# Side-chain changes in a nanobody against a nucleotidyltransferase domain

The target was a polymerase beta nucleotidyltransferase domain-containing protein from Betaproteobacteria, possibly just one domain of it: MASTPAAAPGRALSAPQARLVRQLLDSVLPGARAAIFGSRATGRARPFSDLDLLLIEPPRLTWAQRADLRDAFEASTLPFSVDVVELDGLAEGMHQRVLAEALRLP

The starting nanobody was: QVQLQESGGGLVQAGGSLRLSCAASGTTFSFLIAGWYRQAPGKERELVAGILGSGGTSYADSVKSRFTISRDNAKNTVYLQMNSLKPEDTAVYYCAAVFDNPDIPNYWGQGTQVTVSS

Computed backbone of the complex, before any changes:
Amino acid sequence: MASTPAAAPGRALSAPQARLVRQLLDSVLPGARAAIFGSRATGRARPFSDLDLLLIEPPRLTWAQRADLRDAFEASTLPFSVDVVELDGLAEGMHQRVLAEALRLP
Amino acid sequence: QVQLQESGGGLVQAGGSLRLSCAASGTTFSFLIAGWYRQAPGKERELVAGILGSGGTSYADSVKSRFTISRDNAKNTVYLQMNSLKPEDTAVYYCAAVFDNPDIPNYWGQGTQVTVSS
């Protein structure tokens, strides 16, 4: 198997962590689409830094869905907190900055 | 391996137009987020425009109404239509993308030069 690096930065999560995050998201929101932003996206995270997720689809959660998702992450074996930001909940001026963090080169 | 290839840059007179393209290859995953950064000499890189996999867009204030980002999912390609170009738009433009697979890191192209003469 050839492993040739693309021109992309390093990973924000270990492979097991990424799989667990996906599993937890799917348990509450099947088919959800989310991107990492914040310190883990920009390469400045420590092992216990929070994981910042931008929820793109669905762009807004019900109160029950939000509570269920929070509970799922809290009950998990992840060694950090997961902060979920809903796309529709971003202040108007924050969209550009959050997208810039999600796309940032290391 | 995933590659992003920019094209469409060049020299244009102020008031003119260019269309940048960014084609992704080496993956079956669709864009989750894609966008265009630019970096002018002596300046920090700035995100010019972003587009979500769902189609939503965002623009830097300096380019609103003049630039339009779009995508063609069938071709796994993102476009930046740049109209009413000004000398201050002169920069190297980079395509960047996050794919709908959290195991895959962010990707950037090599950049394409846009030069706007007065």

The site included the target's strand residues Arg33, Ala35 and Ile56, its helical residues Gln96 to Leu103, and the tail beyond. The nanobody met this surface with all three CDR loops and with framework residues Tyr37, Arg45, Leu47 and Trp108. Numbering is sequential along each chain and follows no antibody scheme.

All structures and shifts in binding described here were computed, and none was measured. Each candidate was made from, and compared with, the best design so far, called the reference.

## Ala96Tyr

Ala96, at the base of CDR3, rested against target Leu103. With tyrosine there, the candidate scored far below the reference. No reliable complex emerged, probably because the ring needed more room than the methyl group had occupied.

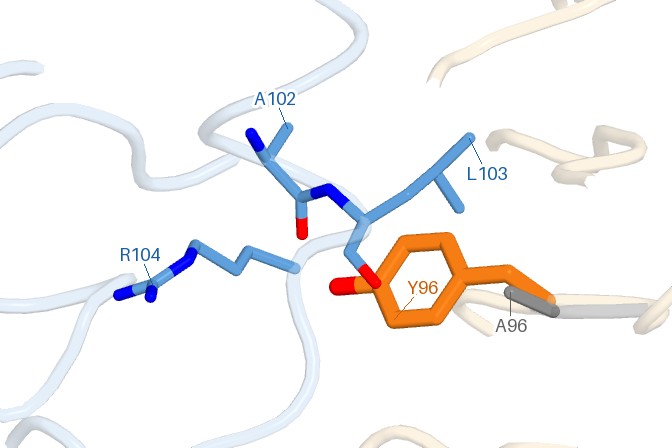
Ala96Tyr overlaid on the reference pose near target Ala102, Leu103 and Arg104, with the old side chain gray, the new one orange and target residues blue. These views use one predicted model apiece and draw its polar contacts as dashes; only those that persist from model to model count as bonds in the text.

## Ser30Lys, Ala34Pro, Leu52Phe and Pro105Glu

In CDR1, Ser30 and Ala34 grazed target Arg33 and Leu103, respectively. Leu52 in CDR2 lay against target Ile56 and Leu87, and Pro105 in CDR3 against target Ala8 and Pro9. Predicted binding was about unchanged, and the reference stayed.

Phe52 reached target Leu54, Leu87, His95 and Leu99, but Lys30 and Glu105 found no steady partners, and hydrogen bonds to target Arg33 and Gln96 disappeared. Gains and losses may have cancelled.

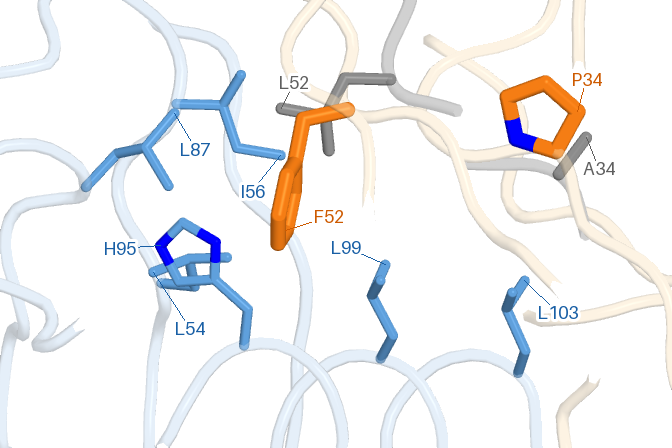
Leu52Phe and Ala34Pro with target Leu54, Leu87, His95, Leu99 and Leu103.

## Asn106Val

Asn106 in CDR3 hydrogen-bonded to the backbone of target Ala102 and Arg104. The valine candidate was predicted to bind far worse and could not be placed with confidence. Valine has no side-chain donor or acceptor, which suggests that the amide's bonds were an important anchor.

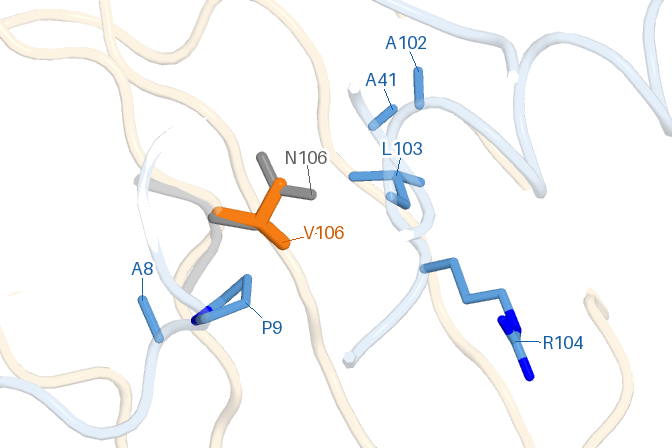
Asn106Val overlaid on the reference pose near target Ala102, Leu103 and Arg104.

## Ile33Leu, Ala34Ile, Asn106Val and Tyr107Leu

Ile33 in CDR1 sat among target Ala35, Ile56, Leu99 and Leu103, and Asn106 held the target backbone. Ala34 brushed target Leu103, and Tyr107 target Ala7 and Ala8. This combination scored far below the reference, with no dependable pose. Asn106Val had been damaging alone and could account for that, leaving the other changes unjudged.

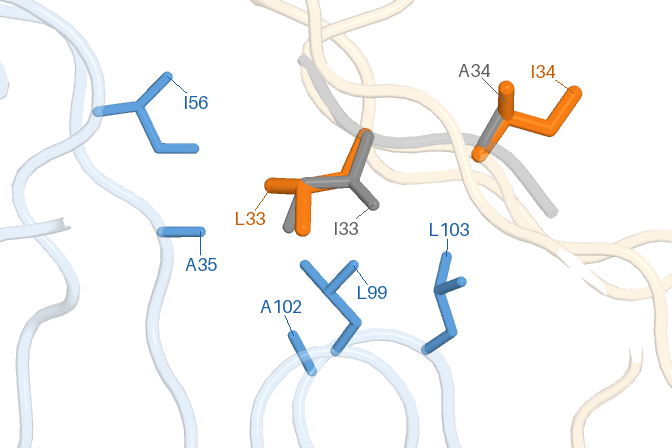
Ile33Leu and Ala34Ile on the reference pose with target Ala35, Ile56, Leu99 and Leu103.

## Ser54Gln and Tyr107Arg

Both positions were peripheral, with Ser54 in CDR2 just reaching target Ile56, and Tyr107 skimming target Ala7 and Ala8. The candidate scored about level with the reference and was not kept. Gln54 only grazed target Arg33 and Arg107 had no lasting contact, so neither seemed to add much.

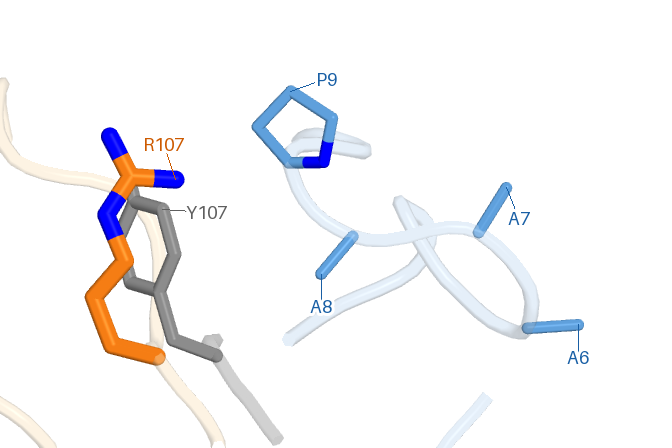
Tyr107Arg beside target Ala6, Ala7, Ala8 and Pro9.

## Leu32Glu, Ala34Leu, Ser58Tyr and Asn106Phe

Leu32 covered target Arg33, Ala35 and Ile56, while Ala34 lay at the edge of target Leu103. Ser58 hydrogen-bonded to target Gln96, and Asn106 to the target backbone. Predicted binding was far worse, and no convincing complex formed. Losing the Asn106 amide was one plausible cause, as was putting a charge on a largely nonpolar patch.

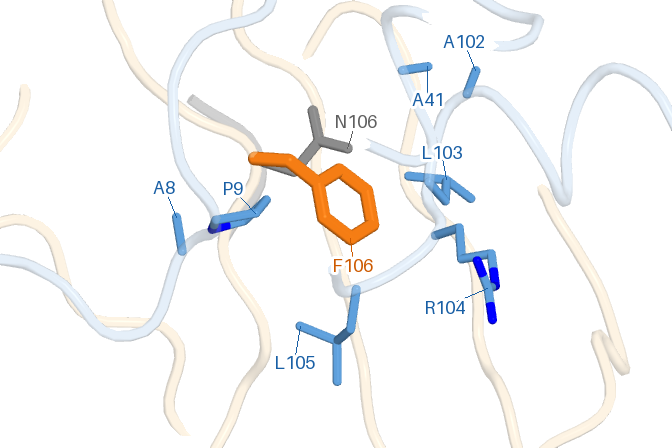
Asn106Phe on the reference pose near target Ala102, Leu103, Arg104 and Leu105.

## Gly56Leu and Pro102Val

Gly56 in CDR2 had no consistent contact, and Pro102 in CDR3 only brushed target Ala18. The pair scored above the reference and was carried forward.

Val102 packed against target Ile36, Leu56 lightly touched target Leu87, and binder Tyr37 gained target Leu105, although binder Phe31 lost its backbone bond to target Arg33. Extra nonpolar contact probably helped, but the credit could not be divided between the changes.

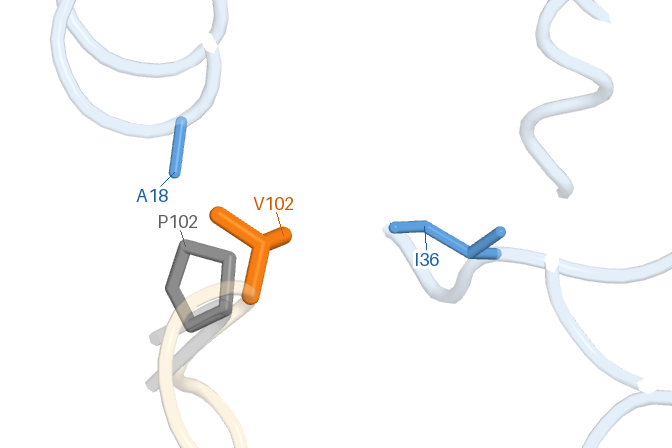
Pro102Val with target Ala18 and Ile36.

## Phe31His, Leu32Tyr, Val98Thr and Asp100Val

Asp100 formed a salt bridge with target Arg33, which Phe31 grazed. Leu32 spanned target Arg33 to Ala35 and Ile56, and Val98 met target Leu103. The candidate was predicted to bind far worse. Its pose was uncertain, so the removed charge and the added polarity at packing positions remained only suspects.

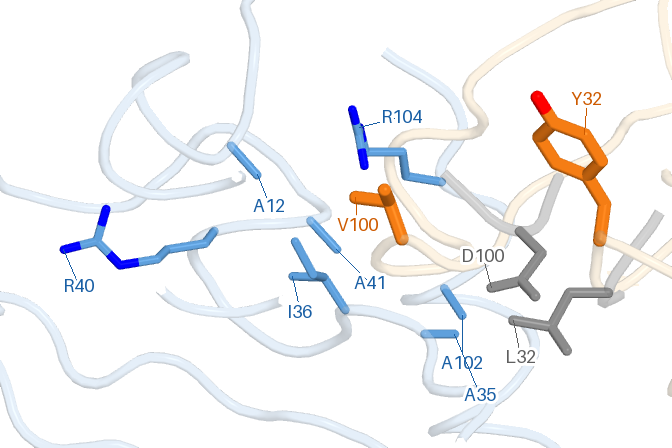
Asp100Val and Leu32Tyr on the reference pose with target Ala35, Ile36, Arg40 and Arg104.

## Ala96Trp and Asn106Ile

Ala96 still abutted target Leu103, and Asn106 bonded to the backbone of target Ala102. Replacing both gave a candidate that scored far below the reference and lacked a credible pose. This echoed the single changes at these positions, probably combining crowding with a lost hydrogen bond.

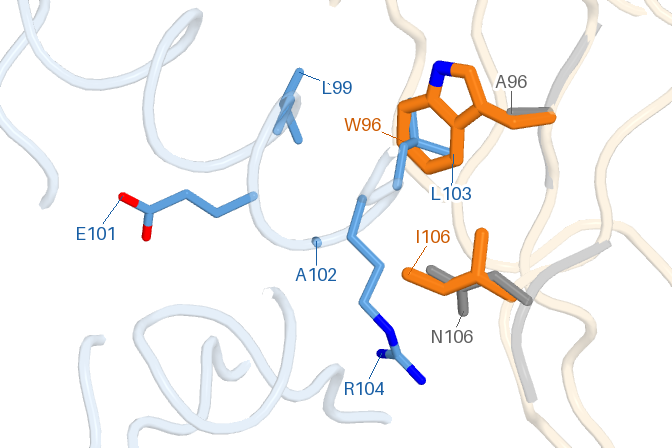
Asn106Ile and Ala96Trp on the reference pose near target Ala102, Leu103 and Arg104.

## Ile33Val, Asp103Asn, Asn106Trp and Tyr107Pro

Ile33 contacted target Ile56, Leu99 and Leu103, while Asp103 paired with target Arg11 and touched target Ala18. Asn106 bonded to target Ala102, and Tyr107 had no regular partner. The candidate was predicted to bind worse.

Val33 retained only target Leu103, and Asn103 exchanged the salt bridge for a bond to the backbone of target Leu13. Trp106 leaned on target Ala102, perhaps partly compensating for the missing amide in an otherwise thinner interface.

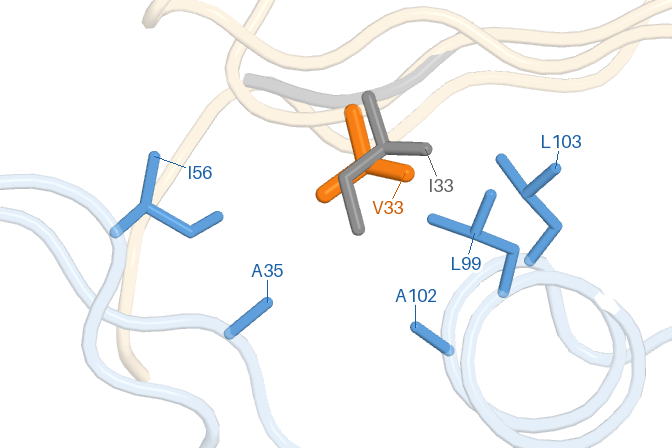
Ile33Val among target Ala35, Ile56, Leu99 and Leu103.

## Gly35Ala, Leu52Tyr, Leu56Asn and Tyr59His

Gly35 skimmed target Leu103, Leu52 met target Ile56 and Leu87, and Leu56 grazed that same Leu87. The backbone of Tyr59 bonded to target Gln96. This set scored far below the reference, and no trustworthy complex resulted. Polar groups beside target Leu87 may have been costly to bury, though no change was isolated.

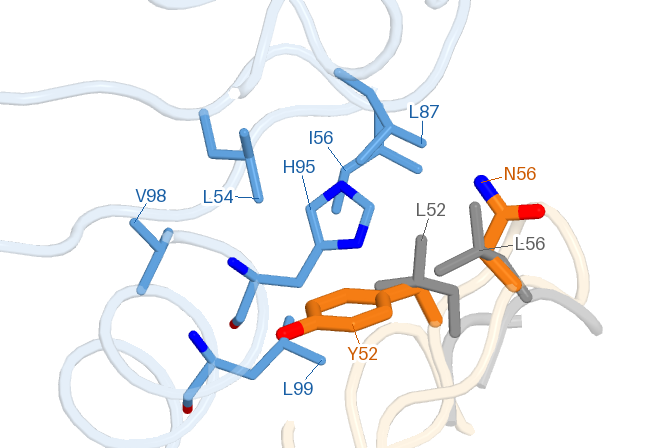
Leu52Tyr and Leu56Asn on the reference pose with target Leu54, Ile56, Leu87 and His95.

## Ser30Arg, Leu32Ser, Ile33Val and Ser58Gly

Ser30 brushed target Arg33, Leu32 lay across the target strands, Ile33 bridged target Ile56, Leu99 and Leu103, and Ser58 bonded to target Gln96. The prediction was for far worse binding.

Arg30 gained a salt bridge to target Glu57 but approached the like charge of target Arg33. Ser32 traded its packing for a bond to the backbone of target Ala34, Val33 no longer reached target Ile56 or Leu99, and Gly58 lost target Gln96. Several framework contacts also went. The new polar contacts apparently could not repay these losses.

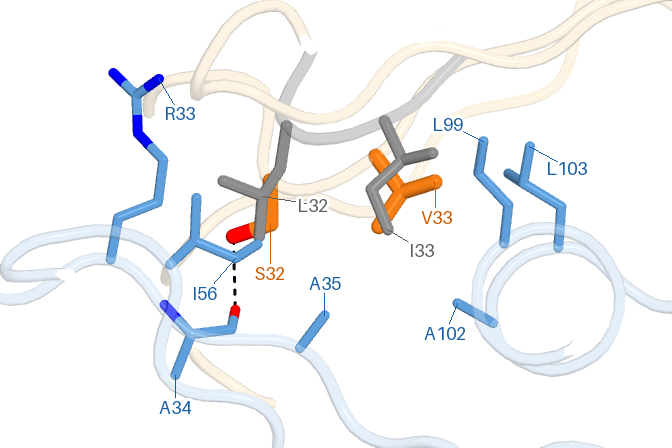
Ile33Val and Leu32Ser with target Arg33, Ala34, Ile56, Leu99 and Leu103.

## Leu52Phe

Leu52 lay against target Ile56 and Leu87. With phenylalanine as the only change, the candidate was predicted to bind better and became the reference.

The ring kept both partners and added target Leu54 and Leu99, probably filling the hydrophobic hollow between strand and helix more completely. Binder Leu56 settled onto target Leu87, and binder Asn101 and Val102 bonded to the backbone of target Ala34. In its earlier appearance, the benefit may have been masked by its companion changes, or may have needed Leu56 and Val102.

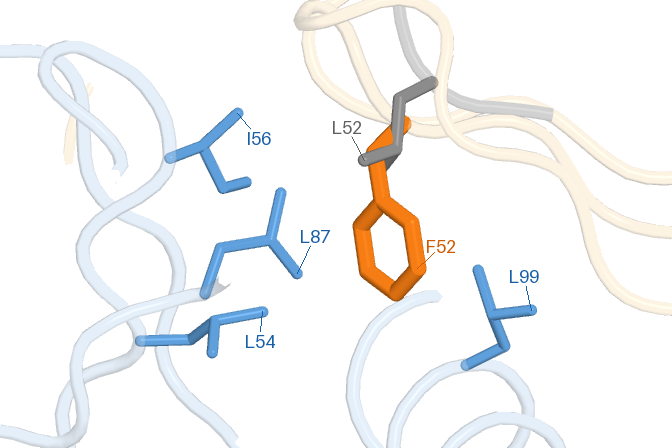
Leu52Phe among target Leu54, Ile56, Leu87 and Leu99.

## Leu56Ile, Val98Ala, Asn101Thr and Ile104Arg

Leu56 contacted target Leu87 and His95, and Asn101 bonded to the backbone of target Ala32 and Ala34. Val98 lightly touched target Ala102 and Leu103, as Ile104 did target Arg11. The candidate scored far below the reference, without a well-defined pose. Branching close to the backbone at binder positions 56 and 101 might have spoiled their fit, but the cause was unresolved.

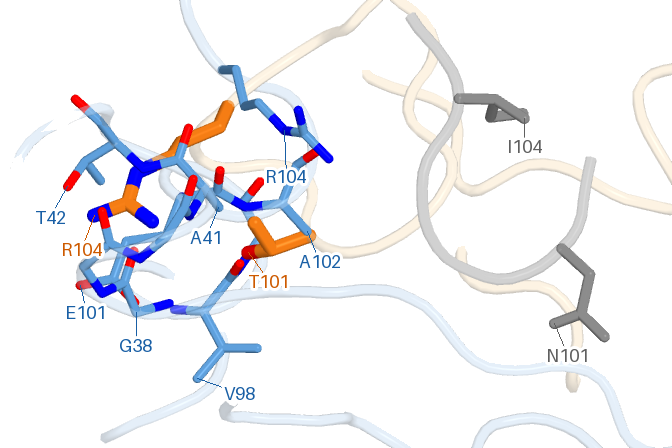
Asn101Thr and Ile104Arg on the reference pose with target Arg40, Ala41, Glu101 and Arg104.

## Phe31Asn and Phe52Arg

Phe31 made glancing contact with target Arg33, whereas Phe52 nestled among target Leu54, Ile56, Leu87 and Leu99. Binding was predicted to be far worse, and the nanobody could not be positioned reliably. Arginine's charge in that hydrophobic hollow seemed the likelier cause, although Phe31Asn may have contributed.

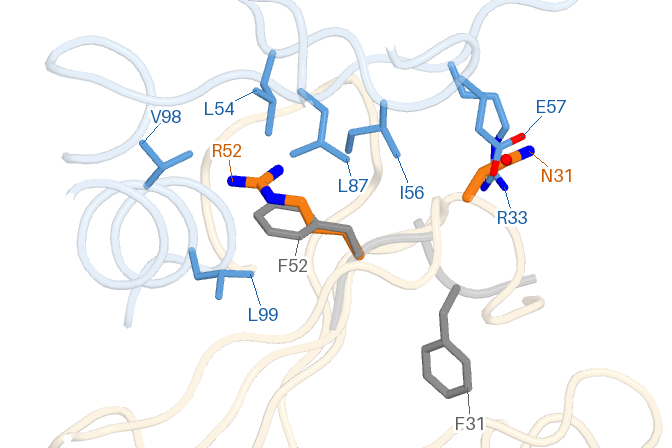
Phe52Arg and Phe31Asn on the reference pose with target Arg33, Leu54, Ile56, Leu87 and Leu99.

## Asp103Lys

Asp103 touched target Arg11, Ala12, Leu13 and Ile36, hydrogen-bonding to the backbone of the middle two. Reversing its charge left predicted binding essentially unchanged, and the reference stood. Lys103 made no stable contact, while binder Tyr37 and Tyr94 gained contacts with the target's tail. The aspartate's interactions were apparently dispensable or readily offset.

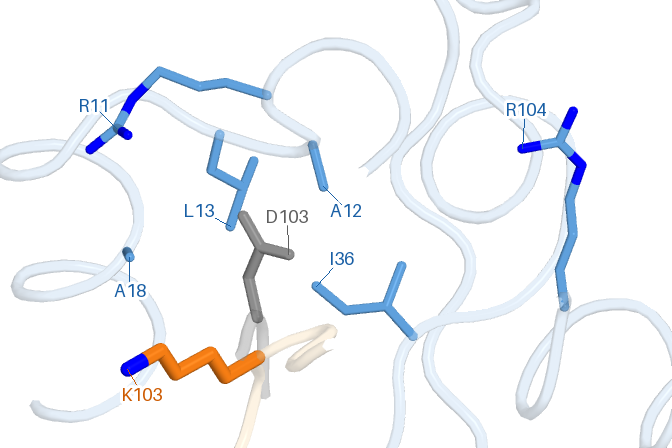
Asp103Lys with target Arg11, Ala12, Leu13 and Ile36.

## Ser30Ala, Leu32Phe, Ala96Gly and Asn101Asp

Ser30 and Asn101 hydrogen-bonded along target Ala32 to Ala34, Leu32 covered target Arg33, Ala35 and Ile56, and Ala96 met target Leu103. Together the changes scored far below the reference.

The nanobody shifted, bringing Phe32 against target Arg104 and leaving Asp101 without the former hydrogen bonds. Ala30 lost contact, and binder Gly96, Ile33 and Tyr37 all ceased packing against target Leu103, suggesting that the centre of the interface had loosened.

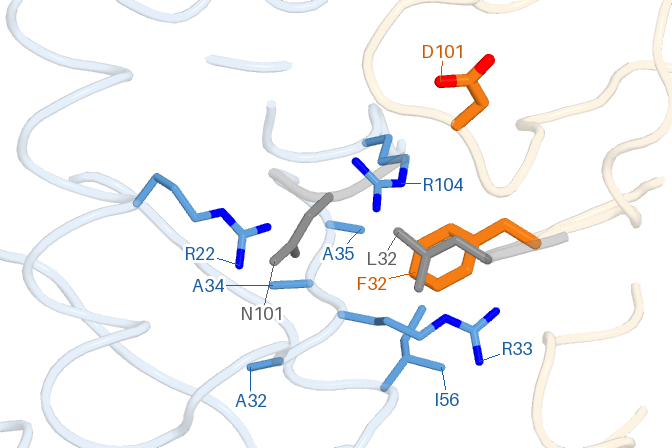
Leu32Phe and Asn101Asp with target Arg33, Ala34, Ile56 and Arg104.

## Phe31Ile, Gly50Phe, Leu56Phe and Pro105Val

Phe31 and Gly50 grazed target Arg33 and Leu99, respectively. Leu56 rested on target Leu87 and His95, and Pro105 had no persistent contact. The candidate was predicted to bind far worse and yielded no secure pose. A ring replacing glycine so near the target helix may have caused crowding, though that was not tested alone.

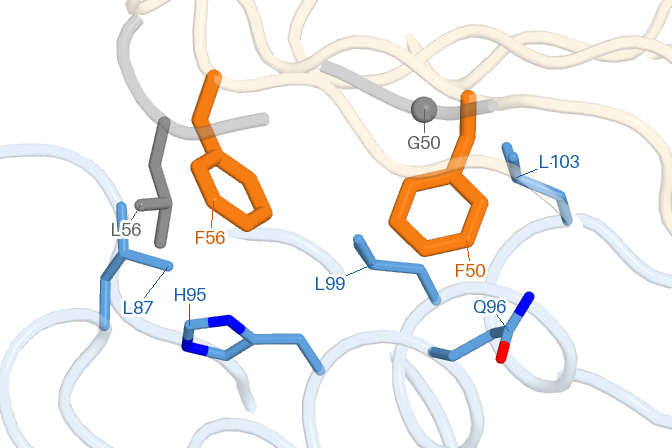
Gly50Phe and Leu56Phe with target Leu87, His95, Gln96 and Leu99.

## Phe29Ser, Ser54Arg, Asp103Glu and Ile104Gly

Phe29 had no steady partner, Ser54 skimmed target Ile56 and Leu87, and Ile104 brushed target Arg11. Asp103 lay along target Arg11 to Leu13 and Ile36. This candidate scored above the reference and replaced it.

Arg54 reached target Pro59, and Glu103 moved against target Ala18, Arg19 and Arg22, a basic surface that should suit an acid, although no salt bridge appeared. Binder Asn101 switched its hydrogen bonding to the backbone of target Ile36. Ser29 and Gly104 made no lasting contact, but glycine may have helped CDR3 rearrange. No single change could be credited.

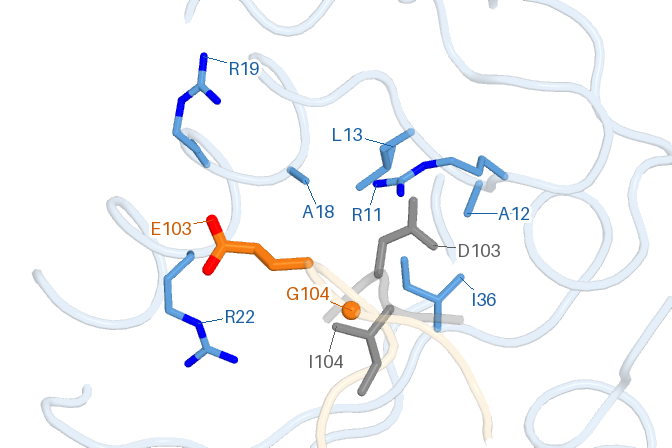
Asp103Glu and Ile104Gly with target Arg11, Ala18, Arg19, Arg22 and Ile36.

## The resulting design and the target's preferences

That candidate was the best overall, with a confidently modelled interface, and was predicted to bind far better than the start. It carried Phe29Ser, Leu52Phe, Ser54Arg, Gly56Leu, Pro102Val, Asp103Glu and Ile104Gly.

Its sequence was: QVQLQESGGGLVQAGGSLRLSCAASGTTSSFLIAGWYRQAPGKERELVAGIFGRGLTSYADSVKSRFTISRDNAKNTVYLQMNSLKPEDTAVYYCAAVFDNVEGPNYWGQGTQVTVSS

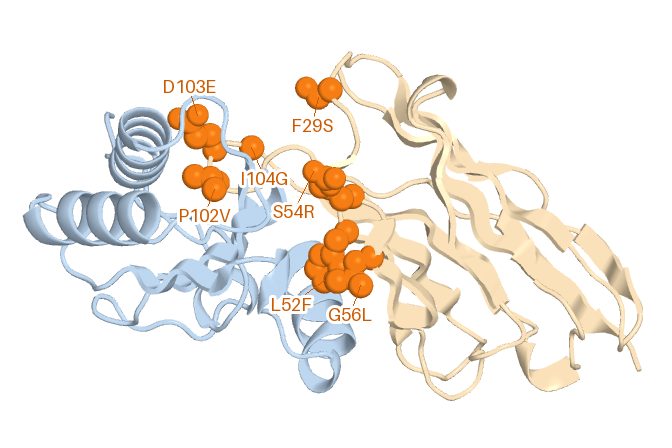
The final complex, with the target pale blue, the binder pale orange and side chains that differ from the start as orange spheres.

The predictions favored a hydrophobic centre edged with hydrogen bonds. The clearest gain was phenylalanine at binder position 52, against target Leu54, Leu87 and Leu99. Aliphatic side chains at binder positions 32, 33, 56, 98 and 102 extended the packing, though the evidence for them came from grouped changes. Single changes supported keeping a small Ala96 opposite target Leu103 and the Asn106 amide on the target backbone. Binder Ser58 and Asn101 supplied further hydrogen bonds, while positions 54, 103 and 107 tolerated polar or charged residues.

The predictions argued against bulk at binder position 96 and nonpolar replacements for Asn106. Less directly, they also disfavored a large residue at position 50, and charged, polar or shortened side chains where the binder covered the target's hydrophobic face.